The target was a bacterial DUF7660 domain-containing protein.

Target sequence: MIPYDKEIKSKADFLTFLTLYNQDLKSCPEEWSNRDLPSFLDALKEWIEDMEQYYINTKQEVPLDISWKVLSDMLMAARVYE

Starting antibody Fv, numbered sequentially along each chain: VH: QVQLQESGPGLVKPSETLSLTCTVSGGSVLRKRYSVGWIRQPPGKGLEWIGSINEYGYSKYNPSLKSRVTISVDTSKNQFSLKMNSMTAADTAVYYCARWELTVTITYGNTKISFIDYWGQGTLVTVSS VL: QSALTQPPSVSGAPGQRVAISCTGSSANIDRDYLVHWYQQLPRTAPKLLIYGASKRASGVPDRFSGSQSGTSASLVITGLQPEDEADYFCQSRDKIHRLAVFGTGTKVTVL

The predicted pose of the binder on its target:
Amino acid sequence: MIPYDKEIKSKADFLTFLTLYNQDLKSCPEEWSNRDLPSFLDALKEWIEDMEQYYINTKQEVPLDISWKVLSDMLMAARVYE
Amino acid sequence: QVQLQESGPGLVKPSETLSLTCTVSGGSVLRKRYSVGWIRQPPGKGLEWIGSINEYGYSKYNPSLKSRVTISVDTSKNQFSLKMNSMTAADTAVYYCARWELTVTITYGNTKISFIDYWGQGTLVTVSS
Amino acid sequence: QSALTQPPSVSGAPGQRVAISCTGSSANIDRDYLVHWYQQLPRTAPKLLIYGASKRASGVPDRFSGSQSGTSASLVITGLQPEDEADYFCQSRDKIHRLAVFGTGTKVTVL
Repeated sequence: MIPYDKEIKSKADFLTFLTLYNQDLKSCPEEWSNRDLPSFLDALKEWIEDMEQYYINTKQEVPLDISWKVLSDMLMAARVYE
Repeated sequence: QVQLQESGPGLVKPSETLSLTCTVSGGSVLRKRYSVGWIRQPPGKGLEWIGSINEYGYSKYNPSLKSRVTISVDTSKNQFSLKMNSMTAADTAVYYCARWELTVTITYGNTKISFIDYWGQGTLVTVSS
Repeated sequence: QSALTQPPSVSGAPGQRVAISCTGSSANIDRDYLVHWYQQLPRTAPKLLIYGASKRASGVPDRFSGSQSGTSASLVITGLQPEDEADYFCQSRDKIHRLAVFGTGTKVTVL
């Protein structure tokens, strides 16, 4: 599983996240509903359309800009969003 | 095993907000590979999916209802809820809470099997002046 | 969102065979998105009958069977019994919006 601690604040934090993210696909493919590029990109688009509700549901501030943290949220959702 | 039970008012005035709660017993409200959510059935008519939410906090809503619906989870009470604003007579229906199981098979080109394994008993909500 | 189309009603005498069609399109029925069926007895909640096109839920008699081909699915009841009088709904997903979609429903009447 990806150790997603929600304290991704820098480019370096994000690159560490990406390393673990890429490894997760290889080691835990069953955790990914969207394993092909078309499904992944569709899920990414649909989640971005709906993303404000995620921050509300998880009691976070709705972001106004894309930070390293918000980018990681998008990637985490694209694996599984239906 | 798992049981779902709706609770909430049976009568709502036009333009007011419906609030329903579903209490889950025999299992956790949030669980990997499951979503929880709401379906409604107007009297004598078919089933309409309202929306769902999963263990990540990702929610989805019927586009025709999305602007006025919110589904939320309270893990401390093992419950999830429906809030629907601006009710009209057309919203009179039996409201069901439900749980979807999602299974994806890797062997057959990522076939997705997503079905409702548990339904609540349903609660009639009438929108009347 | 689009519904899956079912005949409004079918009927049969006890012991007969009835079939219920569930007609969709490539947007909501295919080999990657399988159809499920629910039985709704009068004044009760629906319950799962068939999932994954053809698998019976626990406790469902083998006189109920499901199949799927192309953009259509079918539920067949053989040896029709009075207790089978109910509404039957198919369900799949809308691939474009990735949402659950239900069929229009079929009332089965036992004569």

All structures and binding changes here were computed rather than measured, with outcomes reflecting how a prediction model rated each variant's interface.

## Trial 1: Heavy-chain 58 and 59

Replacing heavy-chain Tyr58 with Gln and Ser59 with Gly made the design rank far worse, so the starting antibody remained the incumbent. Tyr58 had nestled among target Trp47, Tyr54, Ala77, Val80 and Tyr81, while Ser59 hydrogen-bonded to target Asn57. The variant could not be placed reliably. Taking an aromatic ring off that hydrophobic patch was a plausible cause, though either replacement could have contributed.

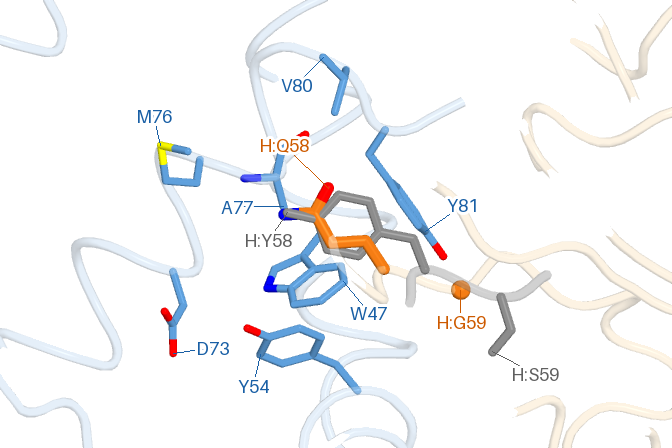
Heavy-chain Tyr58 to Gln and Ser59 to Gly, with old side chains gray, new ones orange and target residues, including Trp47, Tyr54 and Tyr81, blue. Only one of the repeated predictions is pictured each time, with dashes for its possible hydrogen bonds; some don't hold up in repeat predictions, and the text doesn't count them.

## Trial 2: Heavy-chain 58, light-chain 93

Heavy-chain Tyr58 to Val with light-chain Arg93 to Lys was predicted to bind much worse. The binder shifted, and Val58 met target Asp50 instead of the hydrophobic patch, perhaps being too short to fill it. New contacts formed elsewhere, but heavy-chain Ser59 and Lys60 lost their hydrogen bonds to the target. Lys93 kept the salt bridge to target Glu82.

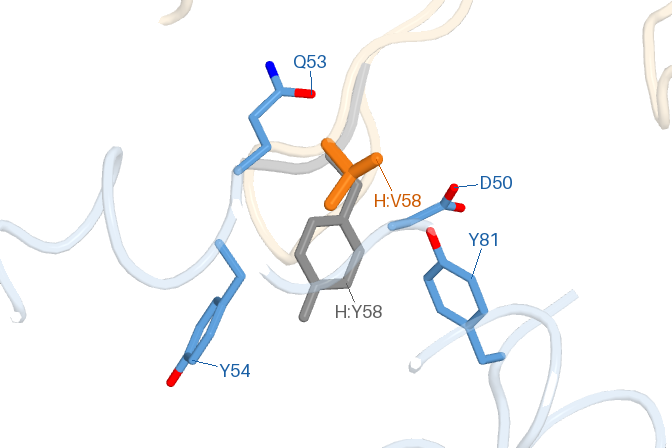
Heavy-chain Tyr58 to Val near target Asp50, Tyr54 and Tyr81, with the old binder laid onto the new pose.

## Trial 3: Heavy-chain 110

Heavy-chain Asn110 to Gln ranked about the same and was not kept. Asn110 had only grazed target Arg35 and Asp36. The longer amide rested against Arg35, but that closer contact brought no evident benefit.

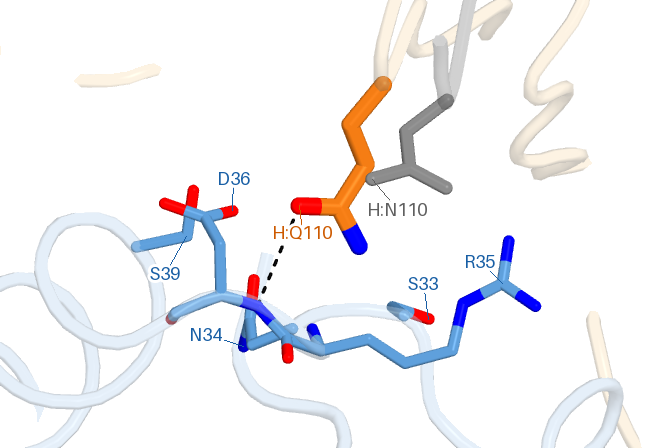
Heavy-chain Asn110 to Gln beside target Arg35 and Asp36.

## Trial 4: Heavy-chain 53, 57 and 61

Together, heavy-chain Ile53 to Gln, Gly57 to Pro and Tyr61 to Val were predicted to be severely damaging. Ile53 had brushed target Asn57, the Gly57 backbone had hydrogen-bonded to it, and Tyr61 had leaned on target Gln53. No dependable arrangement emerged. Proline restricts the backbone and lacks an amide hydrogen, so it may have distorted the CDR-H2 loop, but its effect was not isolated.

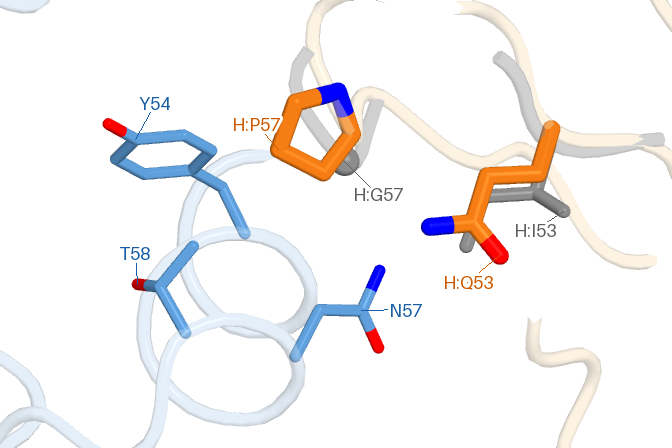
Heavy-chain Gly57 to Pro and Ile53 to Gln near target Tyr54, Asn57 and Thr58.

## Trial 5: Heavy-chain 106

Heavy-chain Ile106 to Ser was predicted to be tolerated, without displacing the incumbent. Isoleucine had lain against target Arg35, whereas the small serine found no lasting partner. That CDR-H3 contact apparently contributed little, although new packing between light-chain Arg93 and target Glu82 may have offset its loss.

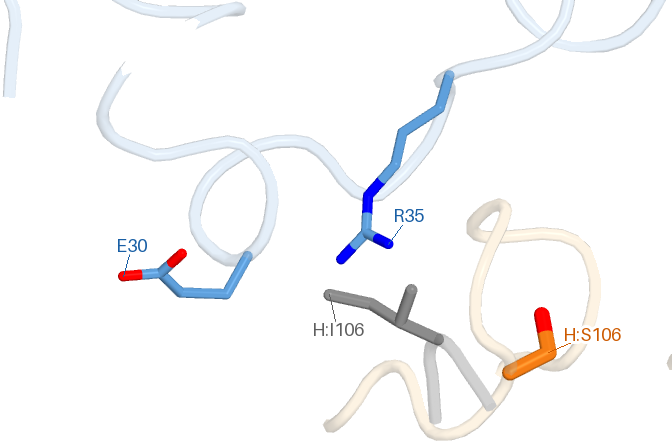
Heavy-chain Ile106 to Ser near target Glu30 and Arg35.

## Trial 6: Heavy-chain 57, light-chain 93

With heavy-chain Gly57 to Gln and light-chain Arg93 to Asn, the ranking hardly moved and the incumbent stayed. Gln57 preserved the backbone hydrogen bond to target Asn57 and reached target Thr58, while Asn93 gave up the salt bridge to target Glu82. A gain and a loss may have cancelled, or neither mattered much.

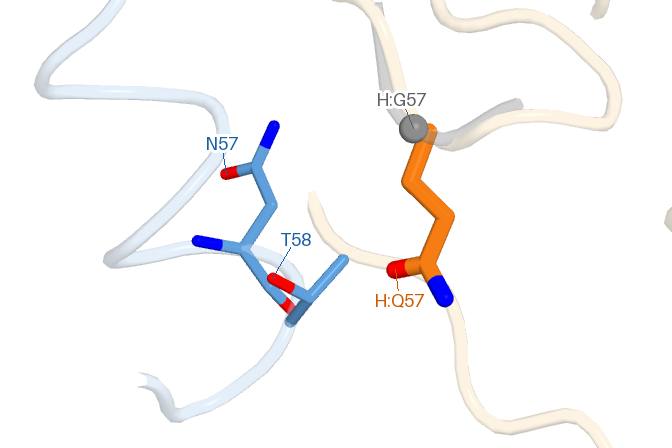
Heavy-chain Gly57 to Gln beside target Asn57 and Thr58.

## Trial 7: Heavy-chain 106, light-chain 31 and 96

Heavy-chain Ile106 to Tyr, combined with light-chain Arg31 to Lys and Ile96 to Ser, ranked better and became the incumbent. Tyr106 still lay against target Arg35 and added a hydrogen bond to it. Light-chain position 31 had no persistent contact before or after, and Ser96 only skimmed target Glu46. Tyrosine, offering both a flat ring and a hydroxyl, seemed the likeliest contributor, but the three were tested only together.

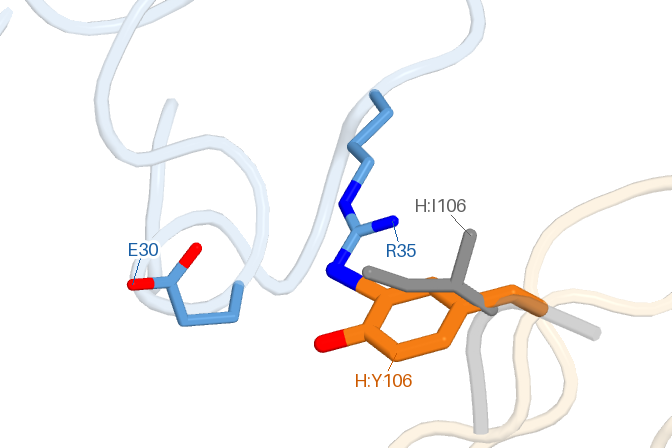
Heavy-chain Ile106 to Tyr near target Glu30 and Arg35.

## Trial 8: Light-chain 93

Light-chain Arg93 to Lys left the modelled interaction essentially unchanged and was not adopted. Lysine retained the salt bridge to target Glu82 but lost arginine's hydrogen bond to that residue's backbone, suggesting that the positive charge was sufficient here.

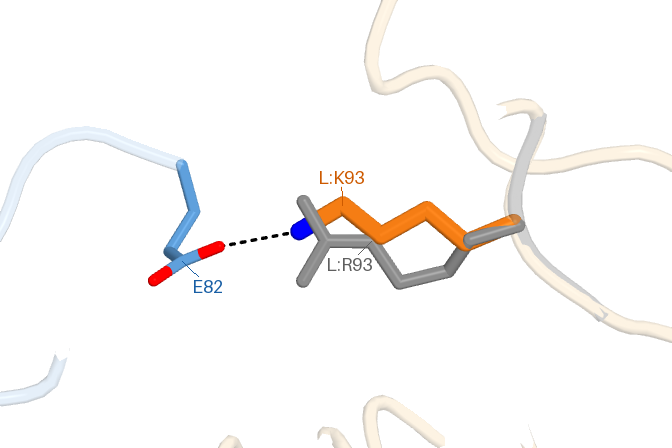
Light-chain Arg93 to Lys beside target Glu82.

## Trial 9: Light-chain 93

Light-chain Arg93 to Tyr was predicted to bind worse than the incumbent. Tyrosine kept the hydrogen bond to the backbone of target Glu82 but could not form the salt bridge. Set beside lysine, this pointed to charge as the more useful feature. Neutral asparagine had been tolerated in trial 6, however, so either its partner replacement compensated or tyrosine's bulk also mattered.

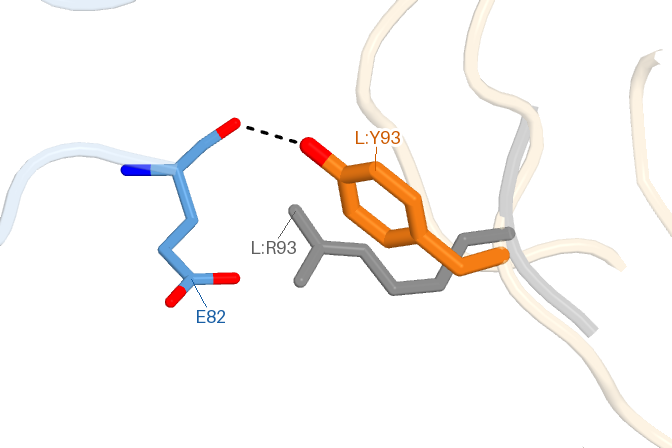
Light-chain Arg93 to Tyr beside target Glu82.

## Trial 10: Heavy-chain 57

After heavy-chain Gly57 to Leu, the modelled interaction got stronger, and the replacement was carried forward. The backbone hydrogen bond to target Asn57 survived, and the new side chain settled against target Asn57 and Thr58. Leucine probably helped by covering surface that glycine had left exposed.

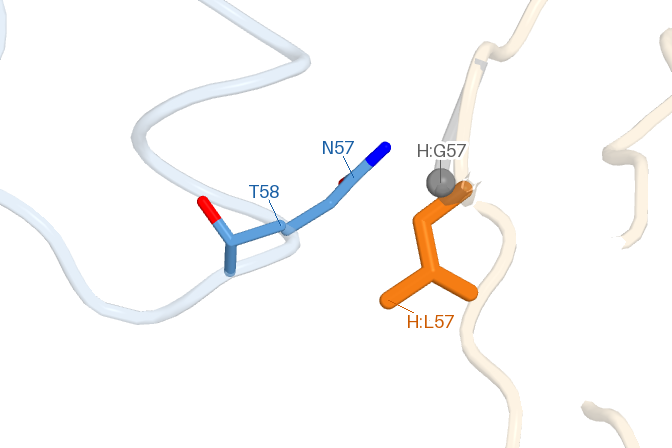
Heavy-chain Gly57 to Leu beside target Asn57 and Thr58.

## Trial 11: Heavy-chain 59, light-chain 93

Pairing heavy-chain Ser59 to Thr with light-chain Arg93 to Val gave a design that ranked far worse. Thr59 kept a backbone hydrogen bond to target Tyr81 and touched target Gln53, but lost serine's bond to target Asn57. Val93 let go of target Glu82. Heavy-chain Lys112 and light-chain Arg98 formed salt bridges to Glu82 instead, so lost charge pairing did not readily explain a drop this large.

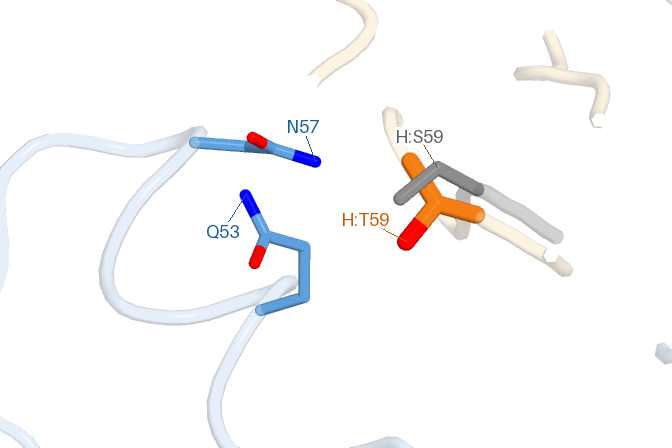
Heavy-chain Ser59 to Thr near target Gln53 and Asn57.

## Trial 12: Heavy-chain 56 and 58, light-chain 93

Heavy-chain Tyr56 to Gln and Tyr58 to Glu, plus light-chain Arg93 to Asn, were predicted to be highly damaging. The tyrosines had covered target Val80 and the adjoining hydrophobic patch, and Arg93 had held target Glu82. The model found no convincing placement for the variant. Burying a carboxylate among nonpolar residues is costly, which made Glu58 a reasonable suspect.

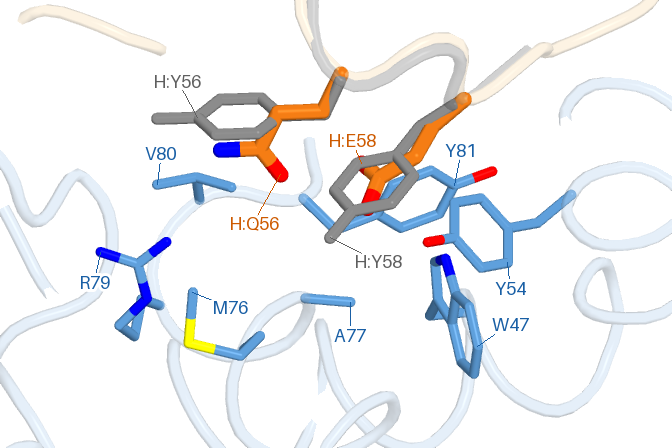
Heavy-chain Tyr58 to Glu and Tyr56 to Gln near target Trp47, Val80 and Tyr81, with the variant laid onto the earlier pose.

## Trial 13: Heavy-chain 60 and 112

Heavy-chain Lys60 to Tyr and Lys112 to Gln weakened the modelled interaction. Tyr60 preserved the contacts with target Tyr81 and Glu82 but lost the salt bridge to target Glu46, and Gln112 dropped the hydrogen bond to target Asn34. Contacts with target Gln53, Ser33 and Asp36 also disappeared, so the cost may have been spread across several sites.

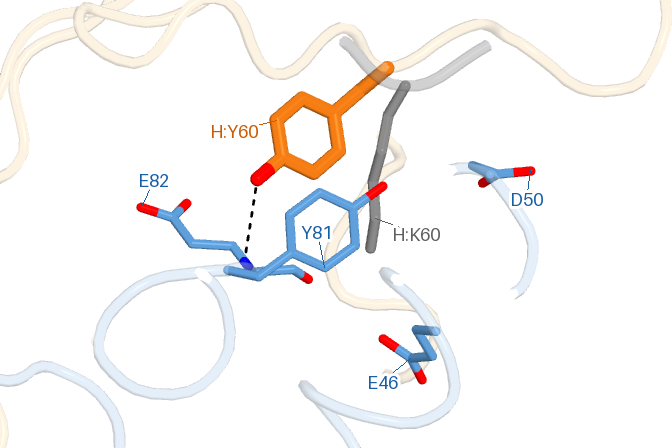
Heavy-chain Lys60 to Tyr near target Glu46, Tyr81 and Glu82.

## Trial 14: Heavy-chain 58, 60 and 106

The variant carrying heavy-chain Tyr58 to Pro, Lys60 to Glu and Tyr106 to Glu ranked much worse. Its position on the target was too uncertain to interpret. It had lost the rings that met the hydrophobic patch and target Arg35, and reversed a charge that had paired with target Glu46. Any of these could have hurt.

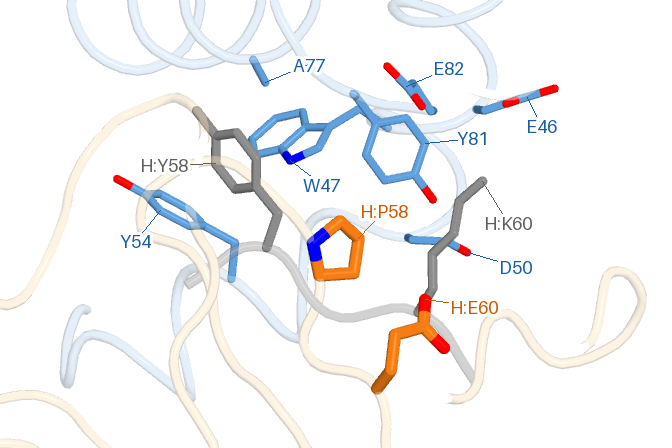
Heavy-chain Tyr58 to Pro and Lys60 to Glu near target Glu46, Trp47, Tyr81 and Glu82.

## Trial 15: Heavy-chain 32 and 60

Heavy-chain Lys32 to Tyr with Lys60 to Tyr was predicted to bind worse. Tyr32 stayed against target Glu31 but traded a salt bridge for a hydrogen bond, and Tyr60 again forfeited the bridge to target Glu46. New contacts from light-chain His97 to target Glu46 and Glu82 did not make up the difference. Together with trial 13, this suggested a preference for lysine at position 60, though neither trial isolated it.

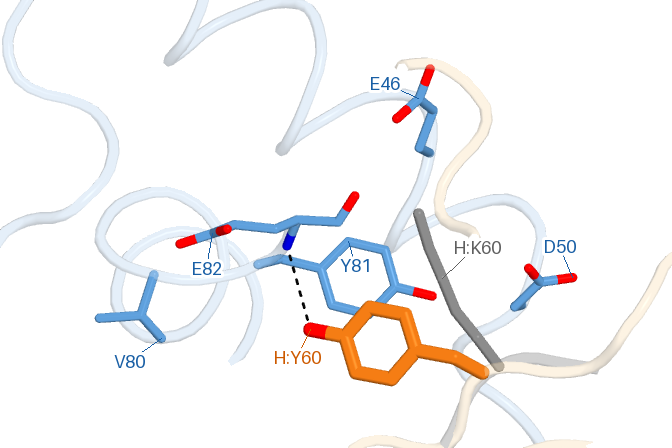
Heavy-chain Lys60 to Tyr among target Glu46, Asp50, Val80, Tyr81 and Glu82.

## Trial 16: Heavy-chain 56

Heavy-chain Tyr56 to Phe ranked about level with the incumbent, which was retained. Both rings rested on target Val80, so the hydroxyl appeared dispensable at this nonpolar contact.

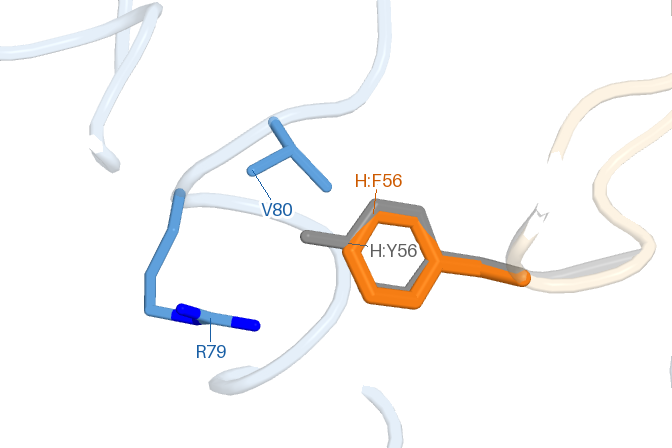
Heavy-chain Tyr56 to Phe beside target Arg79 and Val80.

## Trial 17: Heavy-chain 58 and 106

With heavy-chain Tyr58 to Asn and Tyr106 to Gln, the modelled interaction got far weaker. Asn58 hydrogen-bonded to target Trp47 and touched Tyr81, but no longer reached target Tyr54, Ala77 or Val80. Gln106 lost the contacts with target Trp32 and Arg35. The amides seemed poor substitutes for broad aromatic surfaces, although their separate costs were unknown.

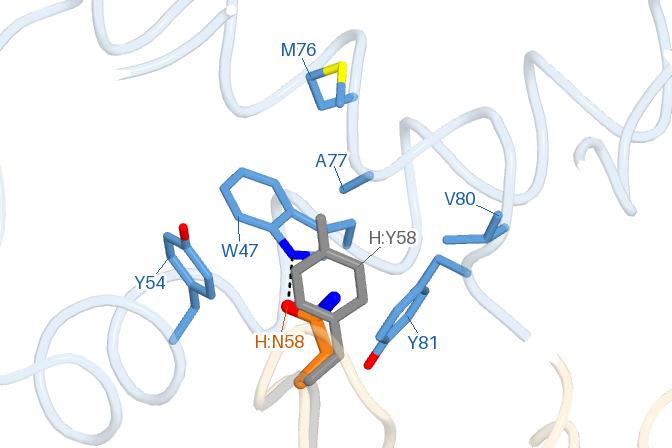
Heavy-chain Tyr58 to Asn among target Trp47, Tyr54, Ala77, Val80 and Tyr81.

## Trial 18: Heavy-chain 104, light-chain 32

Heavy-chain Val104 to Asn and light-chain Asp32 to Lys were jointly predicted to be advantageous, and both were kept. Asn104 stayed against target Ser33 and added a hydrogen bond to its backbone. Nearby, heavy-chain Tyr106 engaged target Asp36 as heavy-chain Asn110 released it. Light-chain position 32 made no stable contact in either form. A better polar fit to this target loop could explain the gain, as could longer-range attraction between the new lysine and the acidic target.

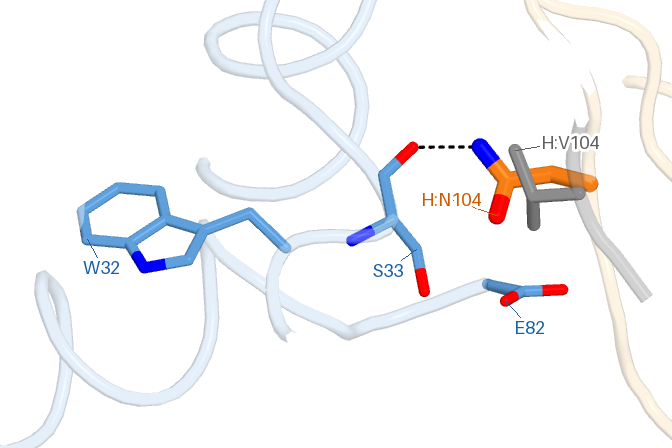
Heavy-chain Val104 to Asn near target Trp32, Ser33 and Glu82.

## The resulting design

The trial 18 design was the best overall and ranked far better than the start, with a confidently predicted interface. It carried heavy-chain Gly57 to Leu, Val104 to Asn and Ile106 to Tyr, and light-chain Arg31 to Lys, Asp32 to Lys and Ile96 to Ser.

Final sequence: VH: QVQLQESGPGLVKPSETLSLTCTVSGGSVLRKRYSVGWIRQPPGKGLEWIGSINEYLYSKYNPSLKSRVTISVDTSKNQFSLKMNSMTAADTAVYYCARWELTNTYTYGNTKISFIDYWGQGTLVTVSS VL: QSALTQPPSVSGAPGQRVAISCTGSSANIDKKYLVHWYQQLPRTAPKLLIYGASKRASGVPDRFSGSQSGTSASLVITGLQPEDEADYFCQSRDKSHRLAVFGTGTKVTVL

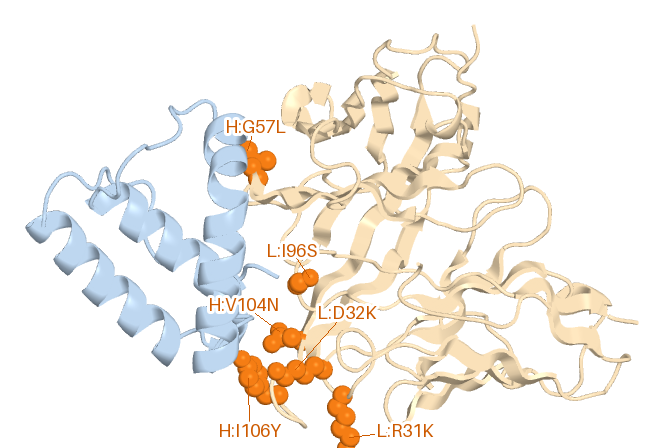
The whole final complex, with the target pale blue, the binder pale orange and side chains that differ from the start as orange spheres.

## What this target wanted

The predictions favored a binder centred on heavy-chain CDR-H2: Tyr58 on the target's hydrophobic patch, Tyr or Phe at 56 against target Val80, and Ser59 bonded to target Asn57. Heavy-chain Leu57, lying across target Asn57 and Thr58, was the only replacement to improve the ranking by itself.

Around that core, they favored positive side chains facing acidic ones, with heavy-chain Lys32 at target Glu31 and light-chain Arg or Lys at 93 against target Glu82. Heavy-chain Lys60 also seemed preferred, although its bridge to target Glu46 was absent from the final model. Along the target loop from Ser33 to Asp36, the better designs used side chains able both to pack and to hydrogen-bond, namely heavy-chain Asn104 and Tyr106, each introduced alongside other replacements.

Above all, the predictions argued against giving up heavy-chain Tyr58: every variant with a smaller, nonaromatic residue there ranked far worse, though each carried other changes too. They also disfavored tyrosine at light-chain 93 and, less conclusively, proline in CDR-H2, loss of the positive charge at heavy-chain 60, and heavy-chain Thr59 paired with light-chain Val93.